Redesigning a nanobody against a MATH domain-containing protein from Fagaceae

Target, a Fagaceae MATH domain-containing protein (possibly just one domain): MIKEPPNRIMTWKIENFSKKDKVLYASQVYVVGELKWKILIYPNGFYNEAPKAISVFLDSVDCIAPDYKIFVDFKLRIRDQINNKHAEERAKHWFSASCNDWGFSQLLSRRDLEDASKGFLVDDTLIVEAEIMVMSTVK

Starting nanobody, numbered sequentially along its chain: QVQLQESGGGLVQPGGSLRLSCAASGDISDIYGVGWYRQSPGKQRELVATIRRGGRTYHVYSVKGRFTISRENAKNAWYLQMNSLKPEDTGVYYCHAIRLTGPDSWGQGTQVTVSS

The two are predicted to dock like this:
């Protein structure tokens, strides 16, 4: 059950990023491999972690049944819109009702985000992507 | 909108236990996670513990092993079990709800006092 799903890249353009004052924001729903996903972002970091960073997680909308699990090999990235030096990390995770999101608490530091030469914020817009490499299910 | 009501605070001796409760009403389906924060006199409000959708928890180092956050889904309530209480745990404890679509919500706070 190893396969590369169609439409495997989920791209979320977050405008007016400096005005984002909630702890957590969720993207629209994306459909990849006939399953529903969201991207989650903590603009000022996941809980009490330091230094302050952008935290990004992939969230499974469909993993609600107690014994239903989805194995996913995926990447999360914040795009460098100028130099293509994206902030990117890769993970493998069994998504389930008890662990429905997975990701990186320190995907991009606030210091690097705020450095205009690094190209992550352009016109107060952040581009966040989730890319599913491999996906399989177990009942 | 989401409204939060804390209860369960009080005066307790060092080494004692308390259980704080946070009851939520309104648009409960919009809540992604709940946290407990505390504020000691003259200090900033600080995180104590969180629980998010799916049941995963996080506890700050100073309370790890002593405090346990939990949720009772049937009652739309969250709890903070506080064991082995110390004088430095004294403060006002606030329930905080992280919402998917609306502004985050805070309760009014409940006082916890640990002293002999």

Every structure and binding outcome here is a prediction from a computer model, not a measurement.

1. The binder's CDR3 residue Leu100 makes a backbone hydrogen bond to target Lys22. Would Leu100Asn bind any differently from the starting design? Prediction: yes, far more weakly. The model finds no reliable placement for this candidate. Asparagine could make the same backbone bond, so the cost may lie in losing a hydrophobic side chain.

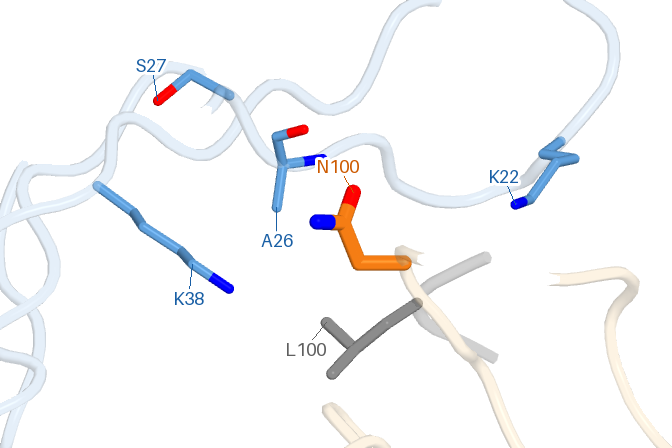
Leu100Asn near target Lys22, Ala26 and Lys38, with the old side chain gray, the new one orange and target residues blue. Each close-up shows one of several predicted models, with close polar atoms joined by dashes; the text goes by what most predictions agree on, which may be fewer bonds.

2. Binder Gly54 in CDR2 grazes target Ala97, Ser98 and Asn100, while Asp104 in CDR3 hydrogen-bonds to the backbone of target Val23. Is Gly54Ser with Asp104Asn favourable or unfavourable for binding? Prediction: strongly unfavourable. The complex becomes too uncertain to read, and neither change can be singled out.

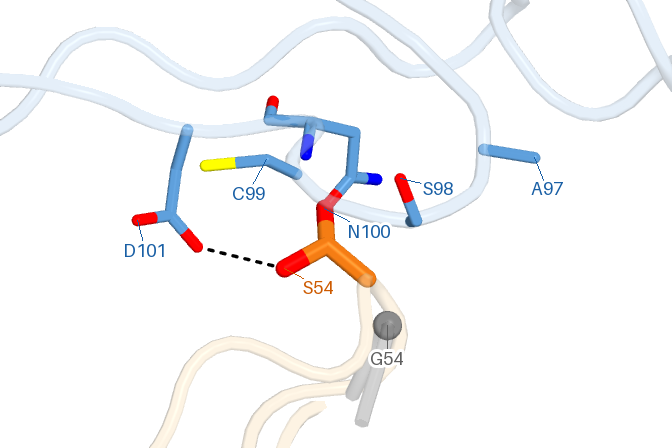
Gly54Ser beside the target stretch from Ala97 to Asp101.

3. In CDR2, binder Arg56 packs against target Cys99 and holds Asp101 through a salt bridge and a hydrogen bond to its backbone. Is Arg56Ala an improvement or a regression in binding? Prediction: a large regression. No convincing pose emerges, probably because alanine is too short to replace those contacts.

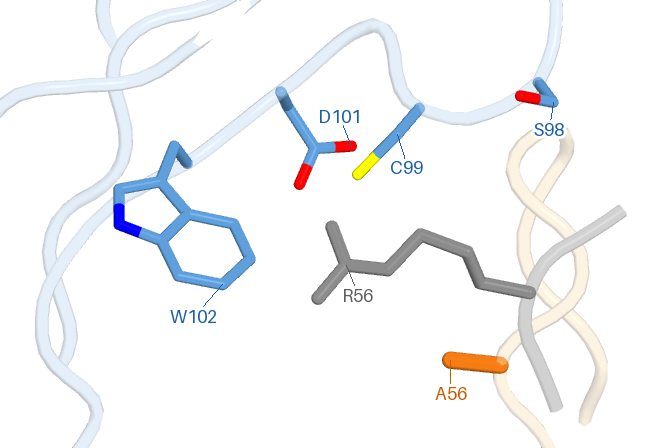
Arg56Ala with target Cys99, Asp101 and Trp102.

4. Binder Ile98 in CDR3 rests against target Val23 and Leu24. Would Ile98Pro alter binding? Prediction: yes, it binds more strongly, and becomes the best design so far. Proline touches only Val23. Binder Tyr32 trades its hydrogen bond to target Asp101 for one to Lys38, binder Arg52 gains packing and a hydrogen bond with Tyr42, and binder Arg56 loses Cys99 and the Asp101 backbone. A more compact residue may let the loops settle differently.

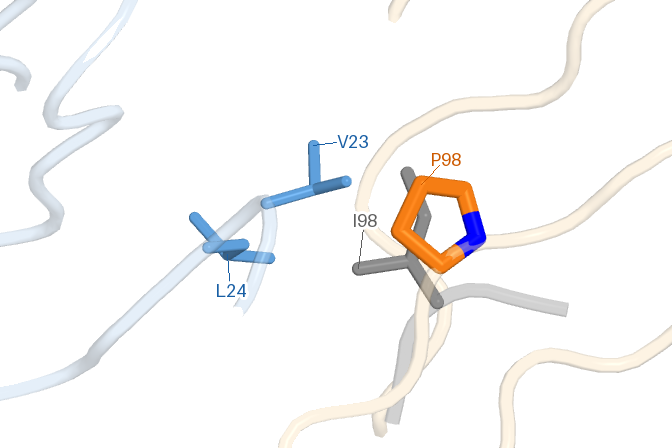
Ile98Pro next to target Val23 and Leu24.

5. The binder's Arg53, in CDR2, forms a salt bridge with target Asp59 and leans on Asn100. Is Arg53Gly favourable or unfavourable? Prediction: unfavourable for binding. Glycine only brushes the target, and binder Tyr58 loses a hydrogen bond to target Glu49. The missing charge pair is a likely cause.

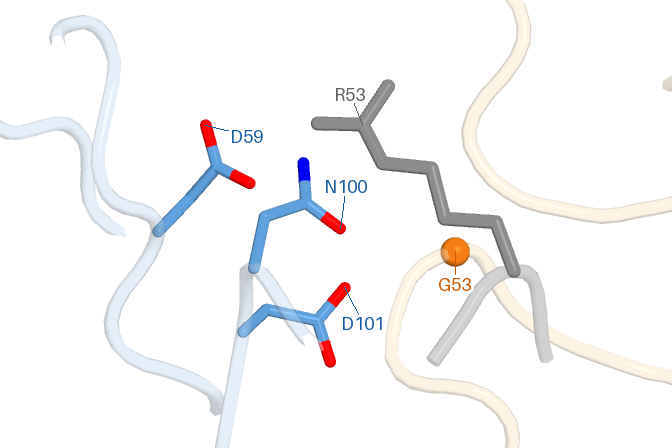
Arg53Gly with target Asp59, Asn100 and Asp101.

6. Binder Tyr32 in CDR1 lies against target Leu24, Leu40 and Asp59 and hydrogen-bonds to Lys38. Binder Arg52 in CDR2 contacts target Tyr42, Phe46 and Phe57, with a hydrogen bond to Tyr42 and a salt bridge to Asp101. Does Tyr32Ile with Arg52Tyr improve or worsen binding? Prediction: it is much worse. The model cannot place this candidate with confidence, and either change could be responsible.

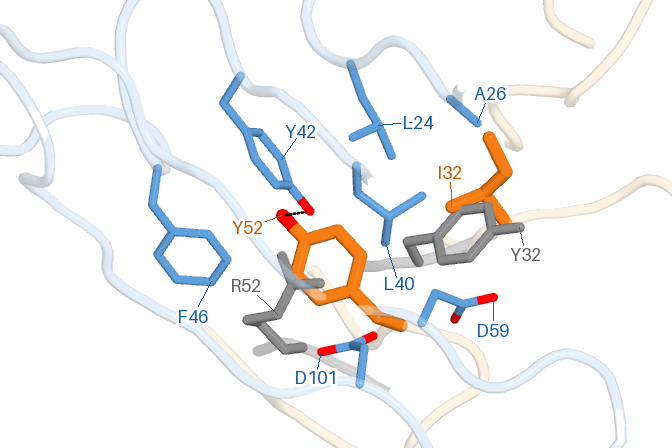
Tyr32Ile and Arg52Tyr among target Leu24, Leu40, Tyr42, Phe46, Asp59 and Asp101.

7. Binder Arg99 in CDR3 hydrogen-bonds to target Lys22 through its backbone. Would Arg99Lys bind differently from the best design so far? Prediction: yes, more weakly. Lysine keeps both the bond and the positive charge, so the contacts leave this loss unexplained.

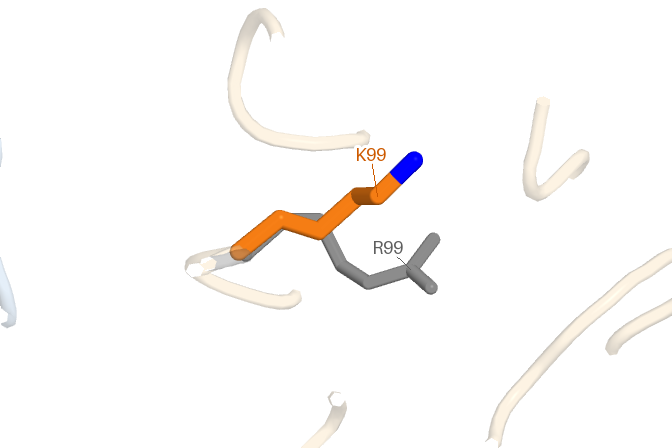
Arg99Lys, with no target residue near enough to draw.

8. The binder's Pro98 sits against target Val23. Is Pro98Ala good or bad for binding? Prediction: neither; it looks neutral, and proline stays. The pose shifts, putting alanine against Leu24. Binder Tyr32 swaps target Lys38 for hydrogen bonds to Asp59, Asn100 and Asp101, while binder Arg52 lets go of Tyr42. Compactness may matter more here than proline's ring.

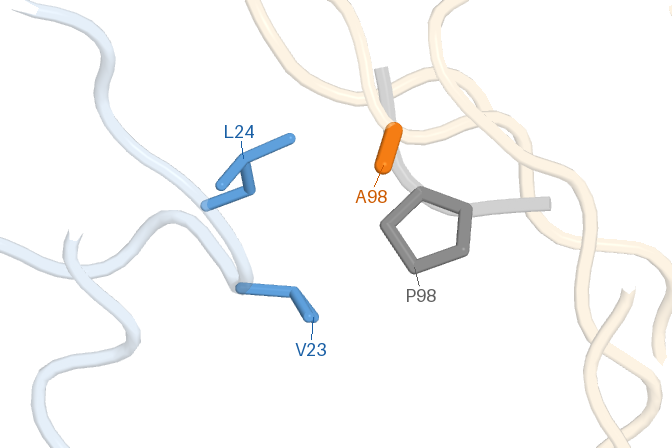
Pro98Ala beside target Val23 and Leu24.

9. Binder Gly54 skims target Ser98 and Cys99, and binder Gly102 in CDR3 makes a backbone hydrogen bond to target Lys22. Is Gly54Ala with Gly102Glu an improvement or a regression? Prediction: neither; binding is on par, and the pair is not kept. Alanine meets target Asn100 and Trp102, while glutamate finds no lasting partner. A gain and a loss may cancel.

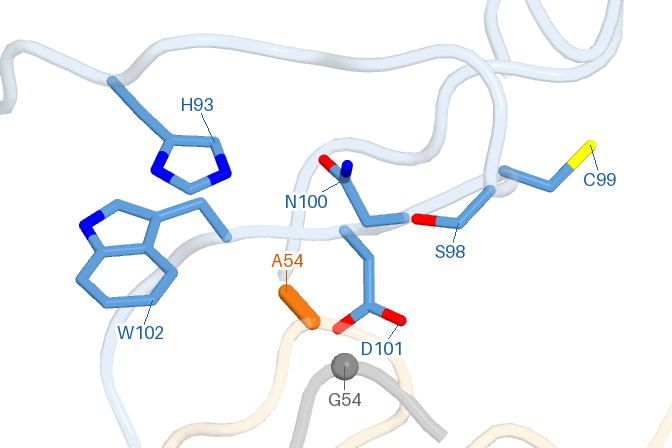
Gly54Ala near target Ser98, Cys99, Asn100 and Trp102.

10. In CDR2, binder Thr50 touches target Phe46, while Tyr58 lies against target Tyr47 and Glu49, hydrogen-bonding to the latter. Would Thr50Phe with Tyr58Arg alter binding? Prediction: yes, it becomes far weaker. Both new side chains press against Phe46 and Tyr47, and the Glu49 bond disappears. Binder residues 52, 54 and 56 gain contacts, but hydrogen bonds to target Tyr42 and Gly103 go. Two large residues may crowd this aromatic patch.

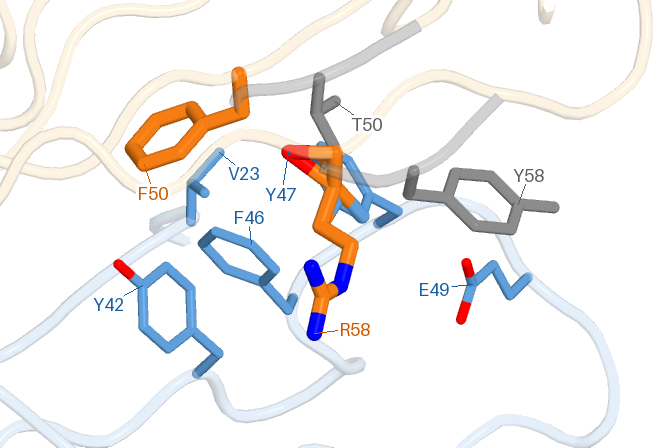
Thr50Phe and Tyr58Arg around target Phe46, Tyr47 and Glu49.

11. Binder Thr50 contacts target Phe46, and binder Leu100 now lies along target Leu24, Tyr25 and Ala26. Is Thr50Val with Leu100Met favourable or unfavourable? Prediction: unfavourable for binding. Methionine keeps leucine's partners, but valine packs against Tyr47 instead. Binder Asp104 gains a salt bridge to target Lys22, while hydrogen bonds to target Gly103 and Glu49 are lost. Those losses may outweigh the gain, though neither change is isolated.

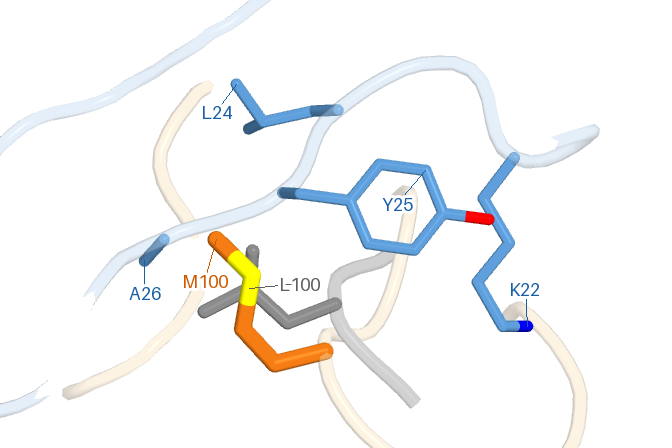
Leu100Met along target Lys22, Leu24, Tyr25 and Ala26.

12. Binder Tyr32 contacts target Leu24, Lys38, Leu40 and Asp59, whereas binder Asp104 hardly reaches target Lys22 and Val23. In binding terms, is Tyr32Trp with Asp104Gly a step forward or back? Prediction: a long step back. No dependable pose remains to show which change matters.

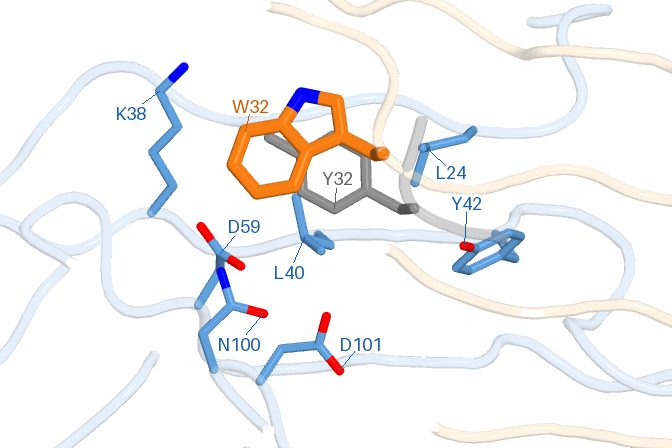
Tyr32Trp among target Leu24, Lys38, Leu40 and Asp59.

13. Would Tyr32Trp alone, replacing the binder tyrosine that touches target Leu24, Leu40 and Asp59 and bonds to Lys38, affect binding? Prediction: yes, it is far weaker. The placement is again uncertain, so this change suffices to explain the previous result. Tryptophan is bulkier and lacks the hydroxyl, suggesting that the site depends on tyrosine's particular shape and polar tip.

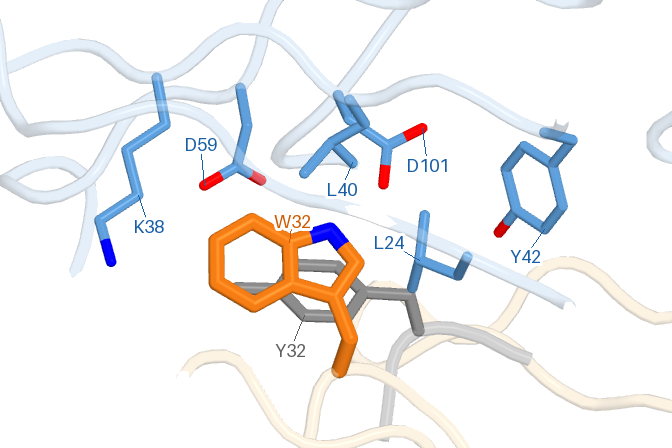
Tyr32Trp alone, with target Leu24, Lys38, Leu40 and Asp59.

14. Binder Arg52 engages target Tyr42, Phe46, Phe57 and Asp101, and binder Tyr58 engages target Tyr47 and Glu49. Is Arg52Thr with Tyr58Gln favourable or unfavourable for binding? Prediction: favourable, making this the best design so far. Threonine gives up the salt bridge and Tyr42 but stays against both phenylalanines, and glutamine keeps the Glu49 hydrogen bond. Binder His96 gains hydrogen bonds to target Tyr47, and the backbone bond to target Lys22 passes from binder Gly102 to Leu100. Smaller side chains may let the aromatic patch nestle closer, but credit belongs to the pair.

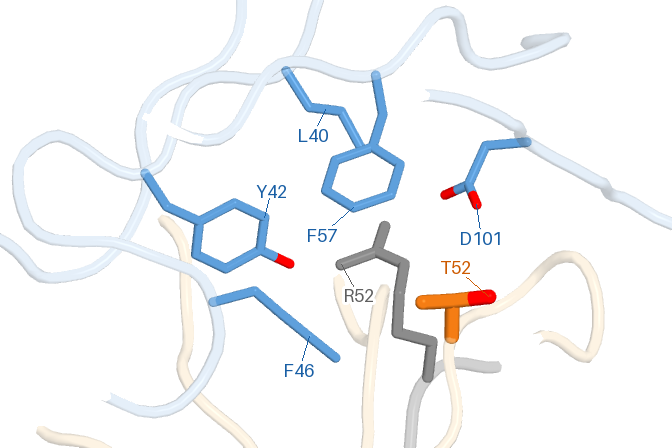
Arg52Thr with target Tyr42, Phe46, Phe57 and Asp101.

15. Binder Arg53 pairs with target Asp59 and touches Cys99 and Asn100, while binder His96 in CDR3 packs against and hydrogen-bonds to target Tyr47. Is Arg53Trp with His96Thr an improvement or a regression? Prediction: a severe regression in binding. The model settles on no trustworthy arrangement. Losing the salt bridge could contribute, as could losing the histidine ring.

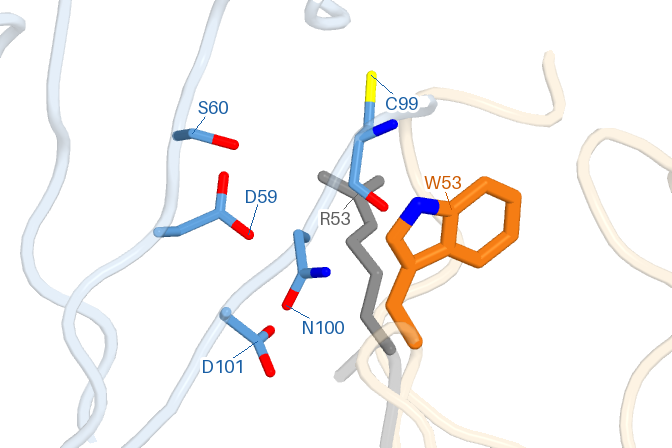
Arg53Trp laid onto the earlier design's pose, near target Asp59, Cys99 and Asn100.

16. Binder Leu100 bonds to target Lys22 and lines Leu24 through Ala26, while binder Asp104 just grazes target Val23. Would Leu100Met with Asp104Met bind any differently? Prediction: yes, far more weakly, with no clear pose. Met100 kept its packing in candidate 11, which casts some suspicion on position 104 without settling the matter.

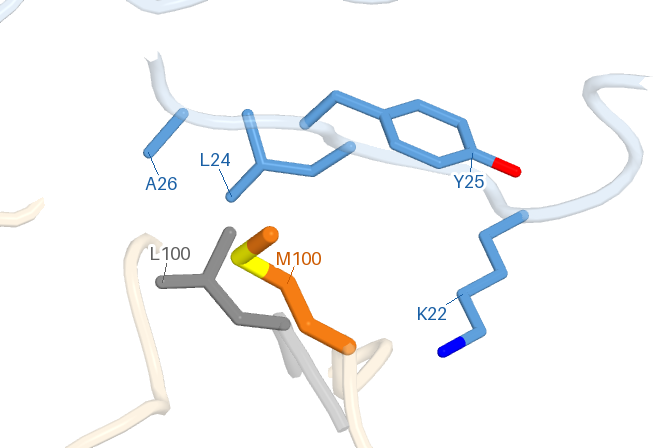
Leu100Met beside target Lys22, Leu24, Tyr25 and Ala26.

17. Binder Val34 in CDR1 scarcely touches target Tyr47, and binder Arg56 now rests on target Trp102 and hydrogen-bonds to the Gly103 backbone. Does Val34Leu with Arg56Phe help or hurt binding? Prediction: neither; it looks neutral and is not carried forward. Leucine makes no steady contact, but phenylalanine packs against target Phe46, Phe57, Trp102 and Ser105. Binder Thr52 and Gly54 gain contacts, while binder Gly35, Tyr37 and Thr50 lose target Tyr47, perhaps an even trade.

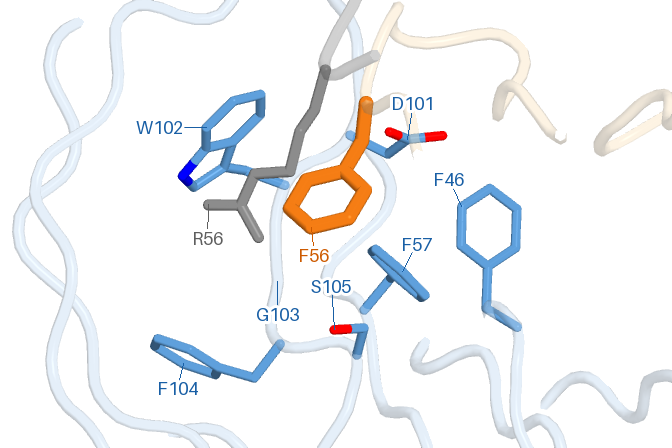
Arg56Phe among target Phe46, Phe57, Trp102 and Ser105.

18. Binder Asp104 makes only glancing contact with target Val23. Is Asp104Trp an improvement or a regression in binding? Prediction: a large regression. The binder's position becomes unreliable, which so faint a contact does not explain. Aspartate may instead support the shape of CDR3.

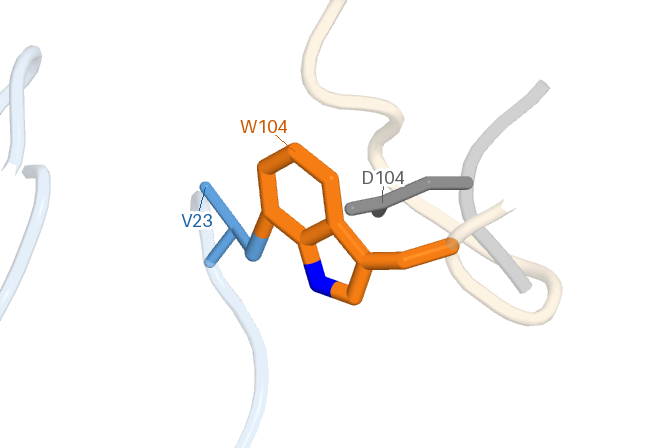
Asp104Trp near target Val23.

The best design overall is candidate 14, carrying Ile98Pro, Arg52Thr and Tyr58Gln. It is predicted to bind far better than the start, with moderate confidence in the modelled interface.

Final sequence: QVQLQESGGGLVQPGGSLRLSCAASGDISDIYGVGWYRQSPGKQRELVATITRGGRTQHVYSVKGRFTISRENAKNAWYLQMNSLKPEDTGVYYCHAPRLTGPDSWGQGTQVTVSS

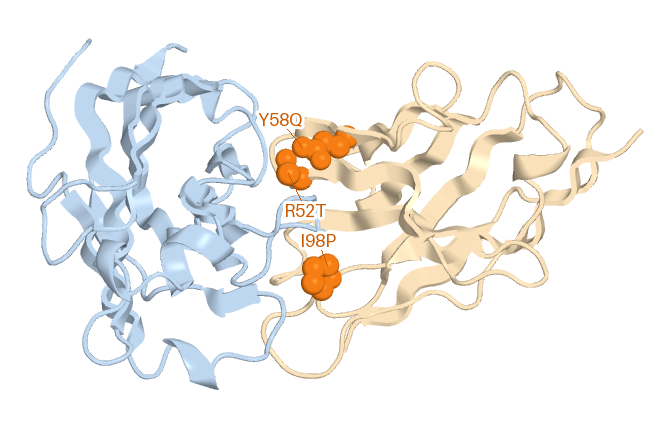
The final complex, with the target pale blue, the binder pale orange and side chains that differ from the start as orange spheres.

So what does this target want? The predictions favor a binder that surrounds target Tyr47 with Gly35, Tyr37, Leu47, Thr50 and His96, and meets target Phe46 and Phe57 with a modest side chain such as Thr52. That threonine works in partnership with Gln58, which hydrogen-bonds to target Glu49. They also favor tyrosine at binder position 32 against target Leu24 and Leu40, and a positive Arg53 opposite target Asp59. Binder position 56 seems to need a large side chain near target Trp102, either arginine or possibly phenylalanine. Along the target stretch from Lys22 to Ala26, the binder does best with a compact residue at 98 and hydrophobic leucine at 100.

The predictions argue against tryptophan at binder position 32, stripping back the side chains at 53 or 56, asparagine at 100, and phenylalanine at 50 combined with arginine at 58. They also favor keeping binder Arg99 and Asp104 despite their sparse contacts: even lysine at 99 weakens predicted binding, and every candidate that replaces Asp104 fares much worse, though only tryptophan is tested alone.